# Fitting a minibinder to the sheet edge of an SDR oxidoreductase

The surface this binder covers is the edge of a β-sheet, with a largely hydrophobic helical face on either side. It belongs to an SDR family NAD(P)-dependent oxidoreductase from Alphaproteobacteria.

Target sequence: MVATGILHDEHLRPEKSLRDLSSQNFETVFKVNTIVPALIAKYFLPLLSRNTGSVFAALSARVGSISDNQLGGWYAYRASKSALNMIIKSASIEVARKNPQAIVVGLHPGTVDSNLSKPFQHSVDANKLFTPEYAAQKMLLVLDCLTPSQTGKCFAWDGSEILP

Starting 77-residue minibinder: DDDEELLAFIRDGDNVYLVFSSDDVDLVEKNLSKFKFKVYPPKNSFAKALVKLLLERKMKVYVINLSKESFLESFKQ

Computed backbone of the complex, before any changes:
Amino acid sequence: MVATGILHDEHLRPEKSLRDLSSQNFETVFKVNTIVPALIAKYFLPLLSRNTGSVFAALSARVGSISDNQLGGWYAYRASKSALNMIIKSASIEVARKNPQAIVVGLHPGTVDSNLSKPFQHSVDANKLFTPEYAAQKMLLVLDCLTPSQTGKCFAWDGSEILP
Amino acid sequence: DDDEELLAFIRDGDNVYLVFSSDDVDLVEKNLSKFKFKVYPPKNSFAKALVKLLLERKMKVYVINLSKESFLESFKQ
């Protein structure tokens, strides 16, 4: 999944084992995947209208779910998305105090066929590699159906909840 | 094509803000704190597809790119 933050670039590779960990890799991954979305939430959430069903969806990833984690590895990426999910939950609680109609969620749009995903496409199930058009359509269908009772949660492209 | 990454989708009434990333946290915070957003045309195929579908829904779509490169390109036009 590369449409929702940094997984791979010229200087970063997903860690396969503990010996691959580096502080610099963690810093870079957290800047993009956790800190920037938190700052976007900081500046946009107070501006959401109170009389409409407003939606803030941070692009997250299933690999950030602790309960779903069977494979391990990808330490910085998994941790950064798990941290993002906690920020989403915390922000949803705070926003609900003054804007109970606001919907603050995480969204996993699937693996999109793009330049960022190409190095990893051989390891992706063919049924889960999406064209940009399909991924966009599925994402909007999920967002169209959200209700305020779902705030603070994370959802996959098919509308299913991704548990923490 | 482009390396921009969608980080947030924000819908408020008929307005949709698609916020794309930069790894330069100081620049991102500077741009966000002053609300100096420039609206850019979408560059990658996912962003283009998303904008197309939103326009079909009669939404007003704002593509916000917090990257240094996209900001400079806006001023050249």

All structures and effects on binding here are computed, and none has been tested experimentally.

The binder's first strand pairs with target V55, A57 and L59 through backbone hydrogen bonds. Its first helix lies against the target helix bearing V36, I40 and Y43, while its second covers the target from P132 to D144. Each variant is made from the best design so far, called the parent. Residues belong to the binder unless marked as the target's.

## The paired strand and its flanking helices

In the starting design, F9 rests against target L140 and L143, I10 against target F44 and F56, and V25 against target K31. Should F9→S with I10→Y and V25→M be avoided? Yes, predicted binding drops sharply. No reliable bound arrangement emerges, so there are no new contacts to inspect. Losing an aromatic anchor on one face of the strand while crowding the other is a plausible cause.

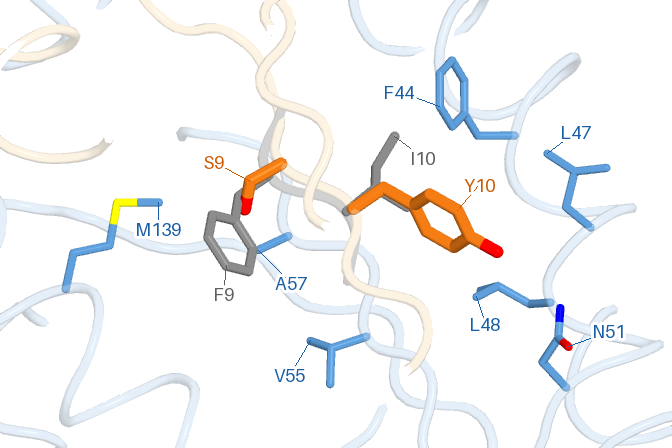
F9→S and I10→Y near target F44, V55, A57 and M139, with old side chains gray, new ones orange and target residues blue. Here and below, any dashes link polar atoms that lie close in one sampled model; the description keeps to bonds found in a majority of the models.

D3 only grazes target L116, whereas F46 nestles among target V112, P132, A135, A136 and M139. Are D3→E and F46→L worth making? Not for binding, as little change is expected. E3 finds no lasting partner, and L46 keeps target A135, A136 and M139. Leucine apparently covers enough of this hydrophobic patch.

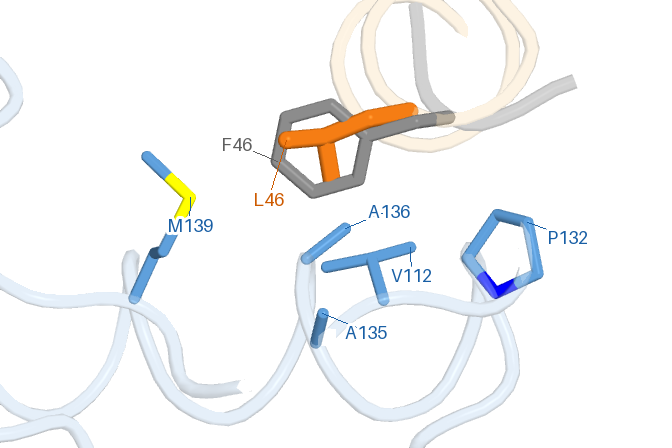
F46→L beside target V112, P132, A135, A136 and M139.

R11 pairs with target V55 and forms a salt bridge with target D144, while V28 touches target V36 and L54 touches target L140. Can a variant with R11→W, V28→L and L54→W out-bind the parent? No, it is predicted to fall far short. The binder shifts, leaving W11 just brushing target V32 and L28 without a steady contact, though W54 still meets target L140. The lost salt bridge and added bulk may together unseat it.

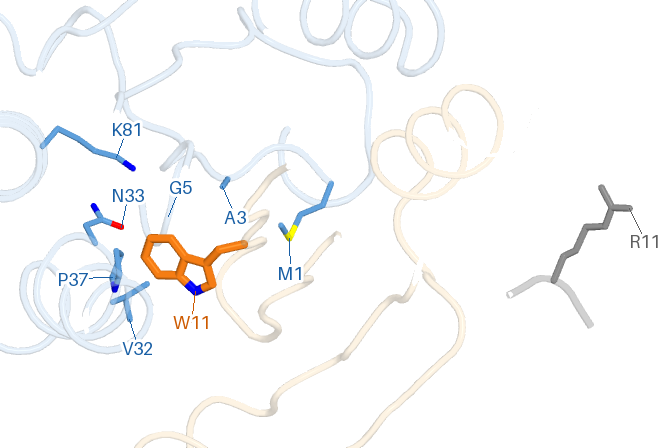
R11→W near target V32, N33 and P37, with the parent overlaid on the variant's pose.

E5 lies against target L116, and V25 against target K31. Do E5→P and V25→P improve binding? No, the prediction is roughly neutral. P5 meets target G5, and P25 extends its reach to target I35 and V36. Proline is probably tolerated because these sites lie in a loop and near a helix's start, where its missing backbone NH matters little.

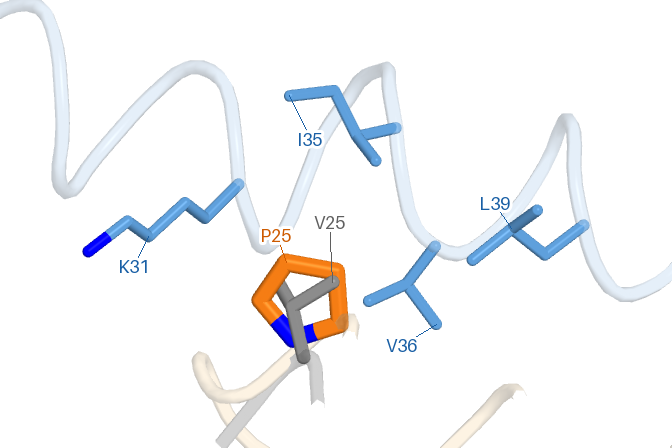
V25→P beside target K31, I35, V36 and L39.

## Along the first strand and the nearby loops

L6 touches target L59 and M139, L7 covers target V36 and I40, and the loop residue S21 has no regular partner. How do L6→A, L7→N and S21→V affect the bound state? It is strongly destabilised in the model. N7 keeps the backbone bond to target L59, A6 moves to target V36 and P37, and V21 also reaches target V36. The cost may come from losing L6's packing or from placing a polar amide against a nonpolar surface.

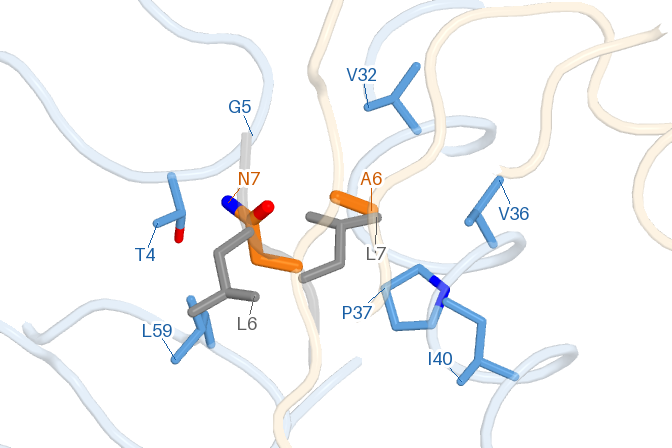
L7→N and L6→A near target V36, P37, I40 and L59.

A8 sits against target F56, and R11 engages target V55 and D144. Should A8→M with R11→W be avoided? Yes, computed binding drops. M8 spreads across target P37, I40, F56 and A58, while W11 keeps only the backbone bond to target V55. Extra contacts need not help: methionine may crowd a tight space, and tryptophan cannot replace arginine's charge.

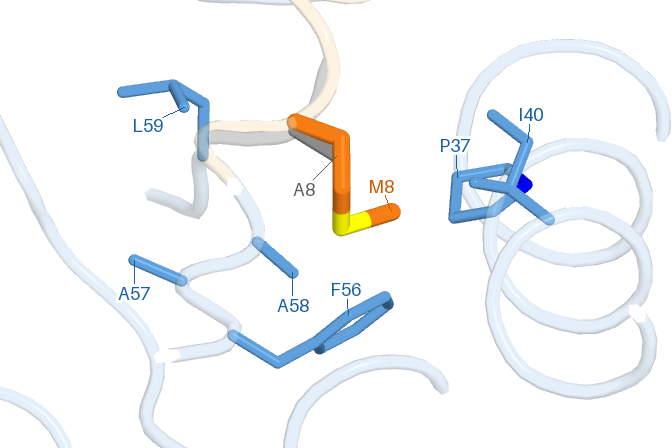
A8→M among target P37, I40, F56 and A58.

In the loops, G13 skims target T52 and S22 makes no sustained contact. Are G13→A and S22→D worth trying? Probably not, since binding is predicted to fall steeply. The binder cannot be placed with confidence, and the old contacts do not explain why. One possibility is that the turn after the first strand needs backbone angles that favor glycine.

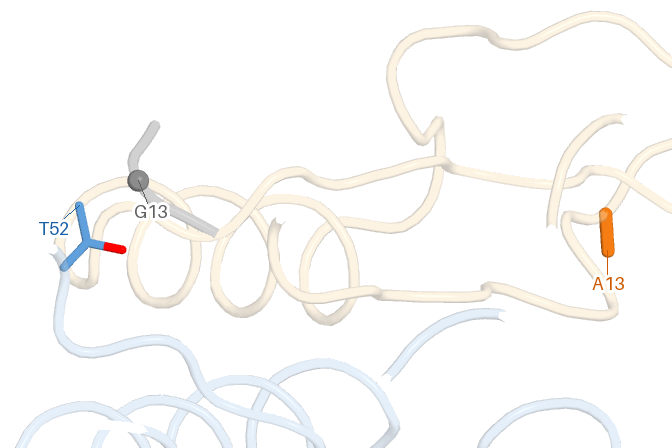
G13→A near target T52, with the variant overlaid on the parent's pose.

L7 covers target V36 and I40, while L53, on the second helix, lies over target A136, Q137 and L140. Can the variant with L7→F and L53→S out-bind the parent? No, the two are predicted to tie. F7 adds target V32 and P37, but S53 hardly reaches target L140. A gain may offset a loss, or neither edit may matter much.

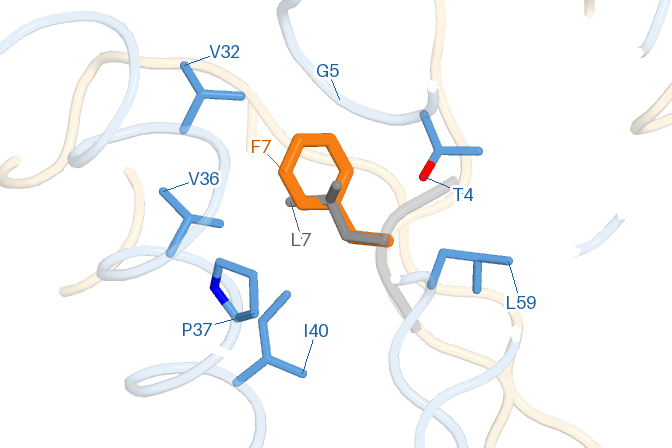
L7→F against target V32, V36, P37 and I40.

## The hydrophobic faces on either side of the sheet

V19 touches target I40 and F44, F37 also meets target F44, and L50 sits on target A136, M139 and L140. Do V19→T, F37→Q and L50→P improve binding? No, they make modelled binding much worse. T19 retains both partners, but Q37 disengages and P50 keeps only target A136. Hydrophobic cover thins on both sides, and a proline inside the second helix probably distorts it.

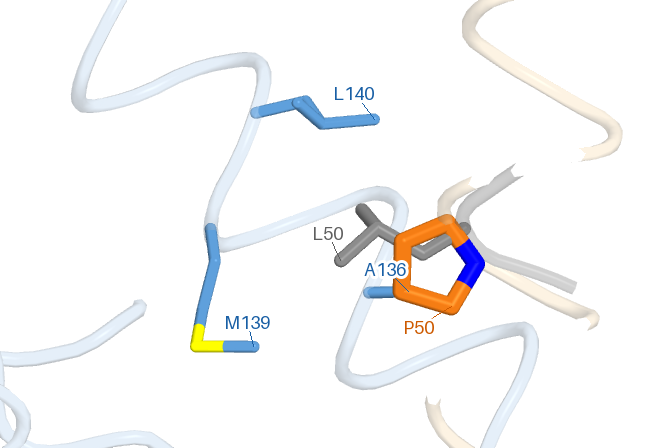
L50→P beside target A136, M139 and L140.

D1 lightly brushes target N115. L7 bonds to the backbone of target L59 as well as covering target V36 and I40, and I10 contacts target F44 and F56. What do D1→E, L7→P and I10→P do to the bound state? It is predicted to be greatly destabilised, with no dependable placement of the binder. Proline cannot donate a backbone hydrogen bond and fits strands poorly, so the pairing likely breaks down.

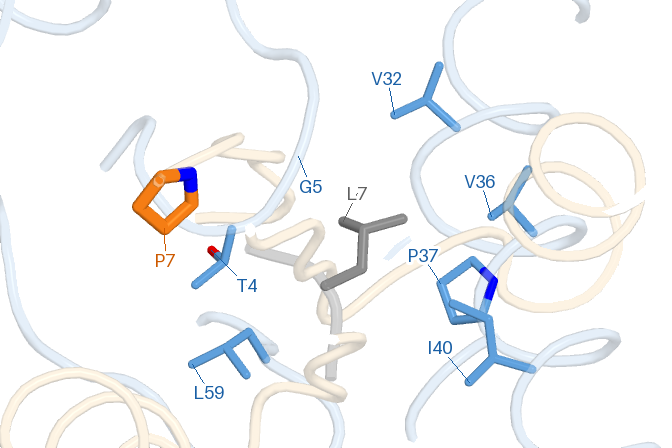
L7→P near target V36, I40 and L59, with the variant superimposed on the parent's pose.

D1 is at the fringe of target N115, A8 faces target F56, and L32 lies among target L39, I40 and Y43. Should D1→A with A8→R and L32→A be avoided? Yes, expected binding drops heavily, and no convincing complex forms in the model. The likeliest explanation is a long, charged arginine forced into hydrophobic surroundings, although this variant does not isolate it.

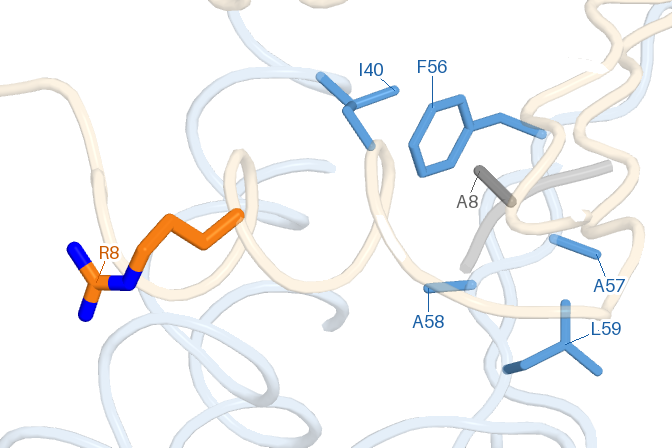
A8→R near target I40, F56 and A58, with the variant laid over the parent's pose.

A49 touches target E133, while L7 and L32 share the target helix from V36 to Y43. Are L7→F, L32→A and A49→E worth it? Not for binding, which is predicted to stay about level. F7 again adds target V32 and P37, and A32 retains only target Y43. E49 touches target P132 and E133, bringing two negative charges close. Broader aromatic packing and a new hydrogen bond from E29 to target Y43 may compensate for any costs.

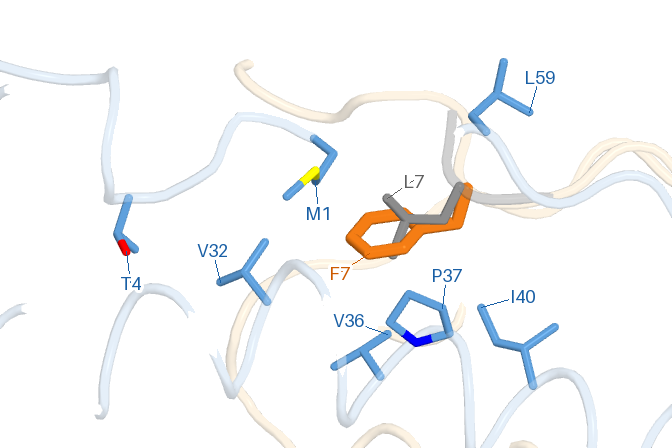
L7→F beside target V32, V36, P37 and I40.

The parent is still the starting design, with L7 on target V36 and I40, S33 grazing target Y43, and S45 on target P132. Can a variant with L7→G, S33→A and S45→P out-bind it? Yes, it is predicted to, and all three edits pass into the new parent.

G7 gives up side-chain packing but keeps the backbone bond to target L59. A33 and P45 make much the same contacts as before, and S21 gains a hydrogen bond to the backbone of target V32. Glycine may let that loop settle closer, while alanine may steady the first helix and proline the start of the second. None can be credited alone.

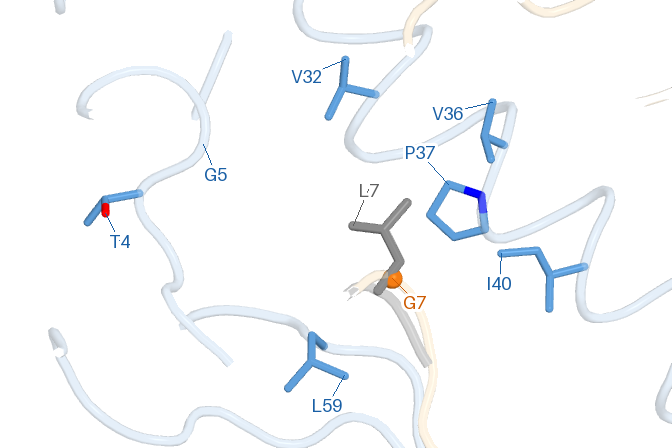
L7→G near target V32, V36, I40 and L59.

## The helices and the rim of the interface

In this parent, L6 touches target L59, Y17 touches target F44, and F46 reaches target P109, V112, A135, A136 and M139. Do L6→I, Y17→T and F46→L improve binding? No, computed binding is far worse. I6 stays on target L59 and L46 on the target helix from P132 to M139, but T17 loses contact. The hydrogen bonds from G7 and S21 also disappear. Since leucine at 46 is tolerated in an earlier variant, suspicion falls more on the missing tyrosine ring or on a β-branched residue disturbing the strand's entry.

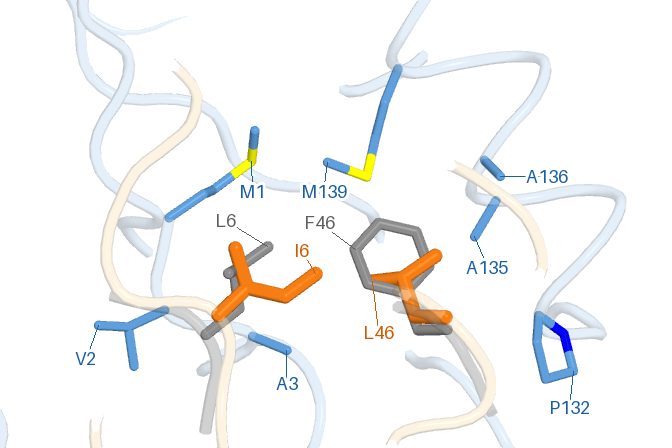
F46→L and L6→I with target residues including P132, A135, A136 and M139.

D23 skirts target T28, K31 and V32, L54 rests on target L140, and I64 just reaches target F44. How would you characterise the impact of D23→L, L54→F and I64→E? The modelled bound state is severely destabilised. L23 settles on target T28 and V32, F54 keeps target L140, and E64 has no stable partner. F9 loses target M139 and L140, which suggests crowding by F54, and a charge at 64 may also disturb its nonpolar neighbours.

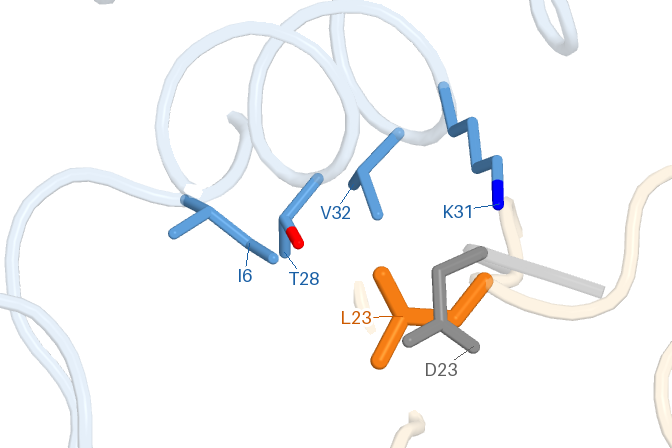
D23→L near target I6, T28, K31 and V32.

A8 contacts target F56, and E29 leans on target L39. Should A8→D with E29→Y be avoided? Yes, a large drop in binding is predicted. D8 adds target I40 and Y29 adds target I35, but R11's salt bridge and S21's hydrogen bond are lost. Burying a carboxylate is probably costly, and every larger residue tried at position 8 belongs to a weaker-ranked variant.

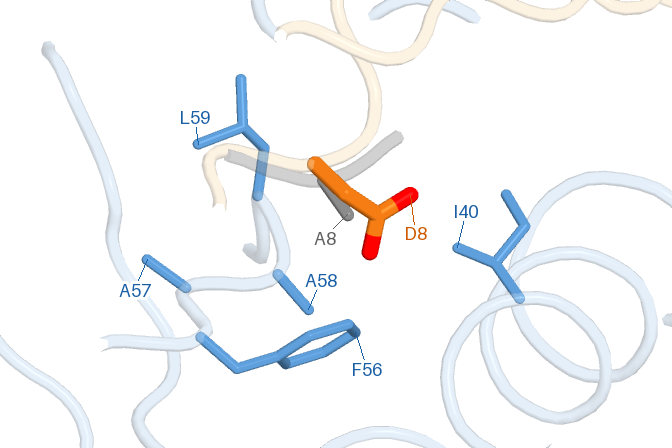
A8→D among target I40, F56, A57 and A58.

V28 touches target V36, and L53 covers target A136, Q137 and L140. Are V28→A and L53→K worth making? Probably, yes. A gain in binding is predicted, and both edits join the parent. A28 still touches target V36, while K53 keeps leucine's partners and adds target E133. Lysine's long stem can pack while its charged tip may favor the acidic neighbourhood, although no salt bridge is seen. E29 also gains a hydrogen bond to target Y43, perhaps because alanine lets the first helix adjust. Either edit could account for the gain.

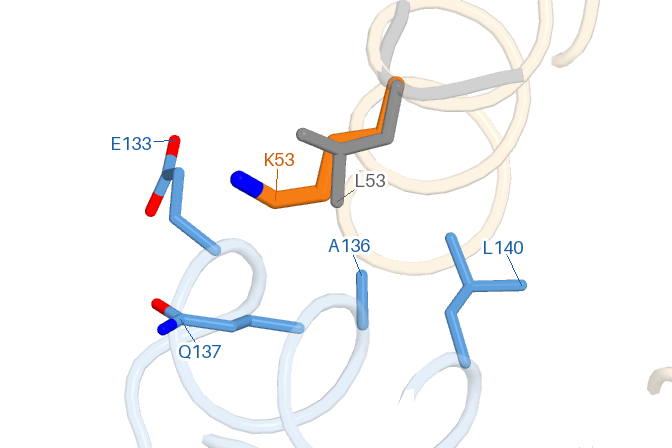
L53→K beside target E133, A136, Q137 and L140.

E29 now touches target L39, hydrogen-bonds to target Y43 and forms a salt bridge with target K42. F46 still spans target P109, V112, A135, A136 and M139. Can the variant with E29→D and F46→L out-bind this parent? No, the prediction is a tie, so the parent stays. D29 keeps target L39 and the hydrogen bond but loses the salt bridge, and L46 holds target P109, A135 and A136. Both sites seem to accept a smaller residue of similar chemistry.

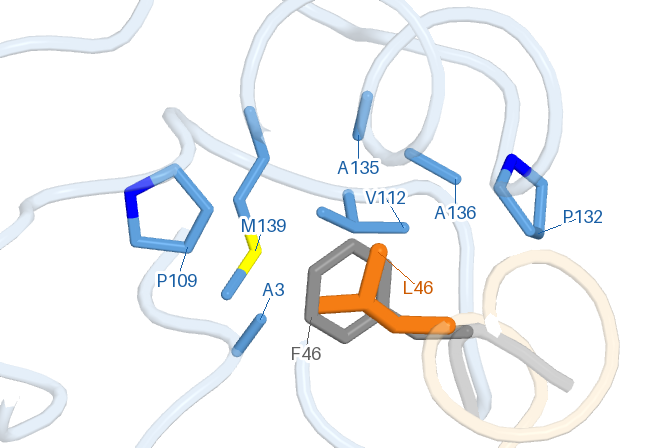
F46→L near target P109, V112, A135, A136 and M139.

## The whole interface

The best design carries L7→G, V28→A, S33→A, S45→P and L53→K. Its predicted binding is far better than that of the start, and its interface is modelled with confidence.

Final sequence: DDDEELGAFIRDGDNVYLVFSSDDVDLAEKNLAKFKFKVYPPKNPFAKALVKKLLERKMKVYVINLSKESFLESFKQ

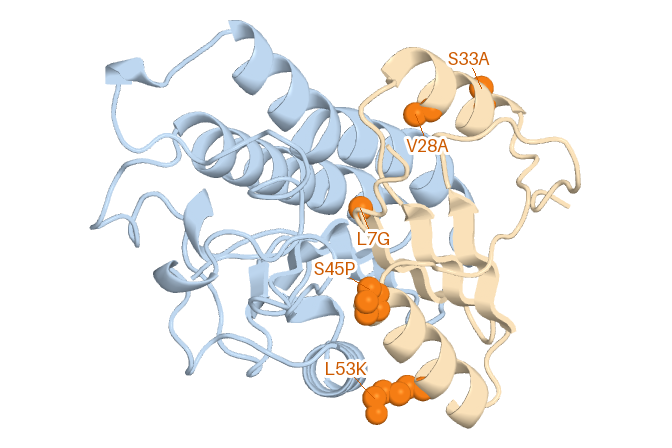
The final complex, with the target pale blue, the binder pale orange and side chains that differ from the start shown as orange spheres.

The predictions favor an intact strand whose positions 7, 9 and 11 bond to the backbone of target L59, A57 and V55. Position 7 needs no side chain, and position 8 appears best kept small and nonpolar. Hydrophobic F9 and I10 anchor opposite faces, with positive R11 beside target D144 and D12 hydrogen-bonding to target S49.

On one flank, the favored designs cover target I40 and F44 with aromatic or aliphatic residues at 17, 19 and 37, and offer target Y43 an acidic partner at 29. On the other, they place phenylalanine or leucine at 46 and leucines at 50 and 54 along the target helix from A135 to L140, bordered by K53 and R57. Alanine fits at 28 and 33, as does proline at 45.

Because the edits come in groups, the warnings are inferences. The predictions disfavor proline within the paired strand or the middle of the second helix, bulk or charge at 8, tryptophan at 11, and polar replacements for the aromatic anchors. They favor preserving the backbone pairing and the hydrophobic cover on both sides of it.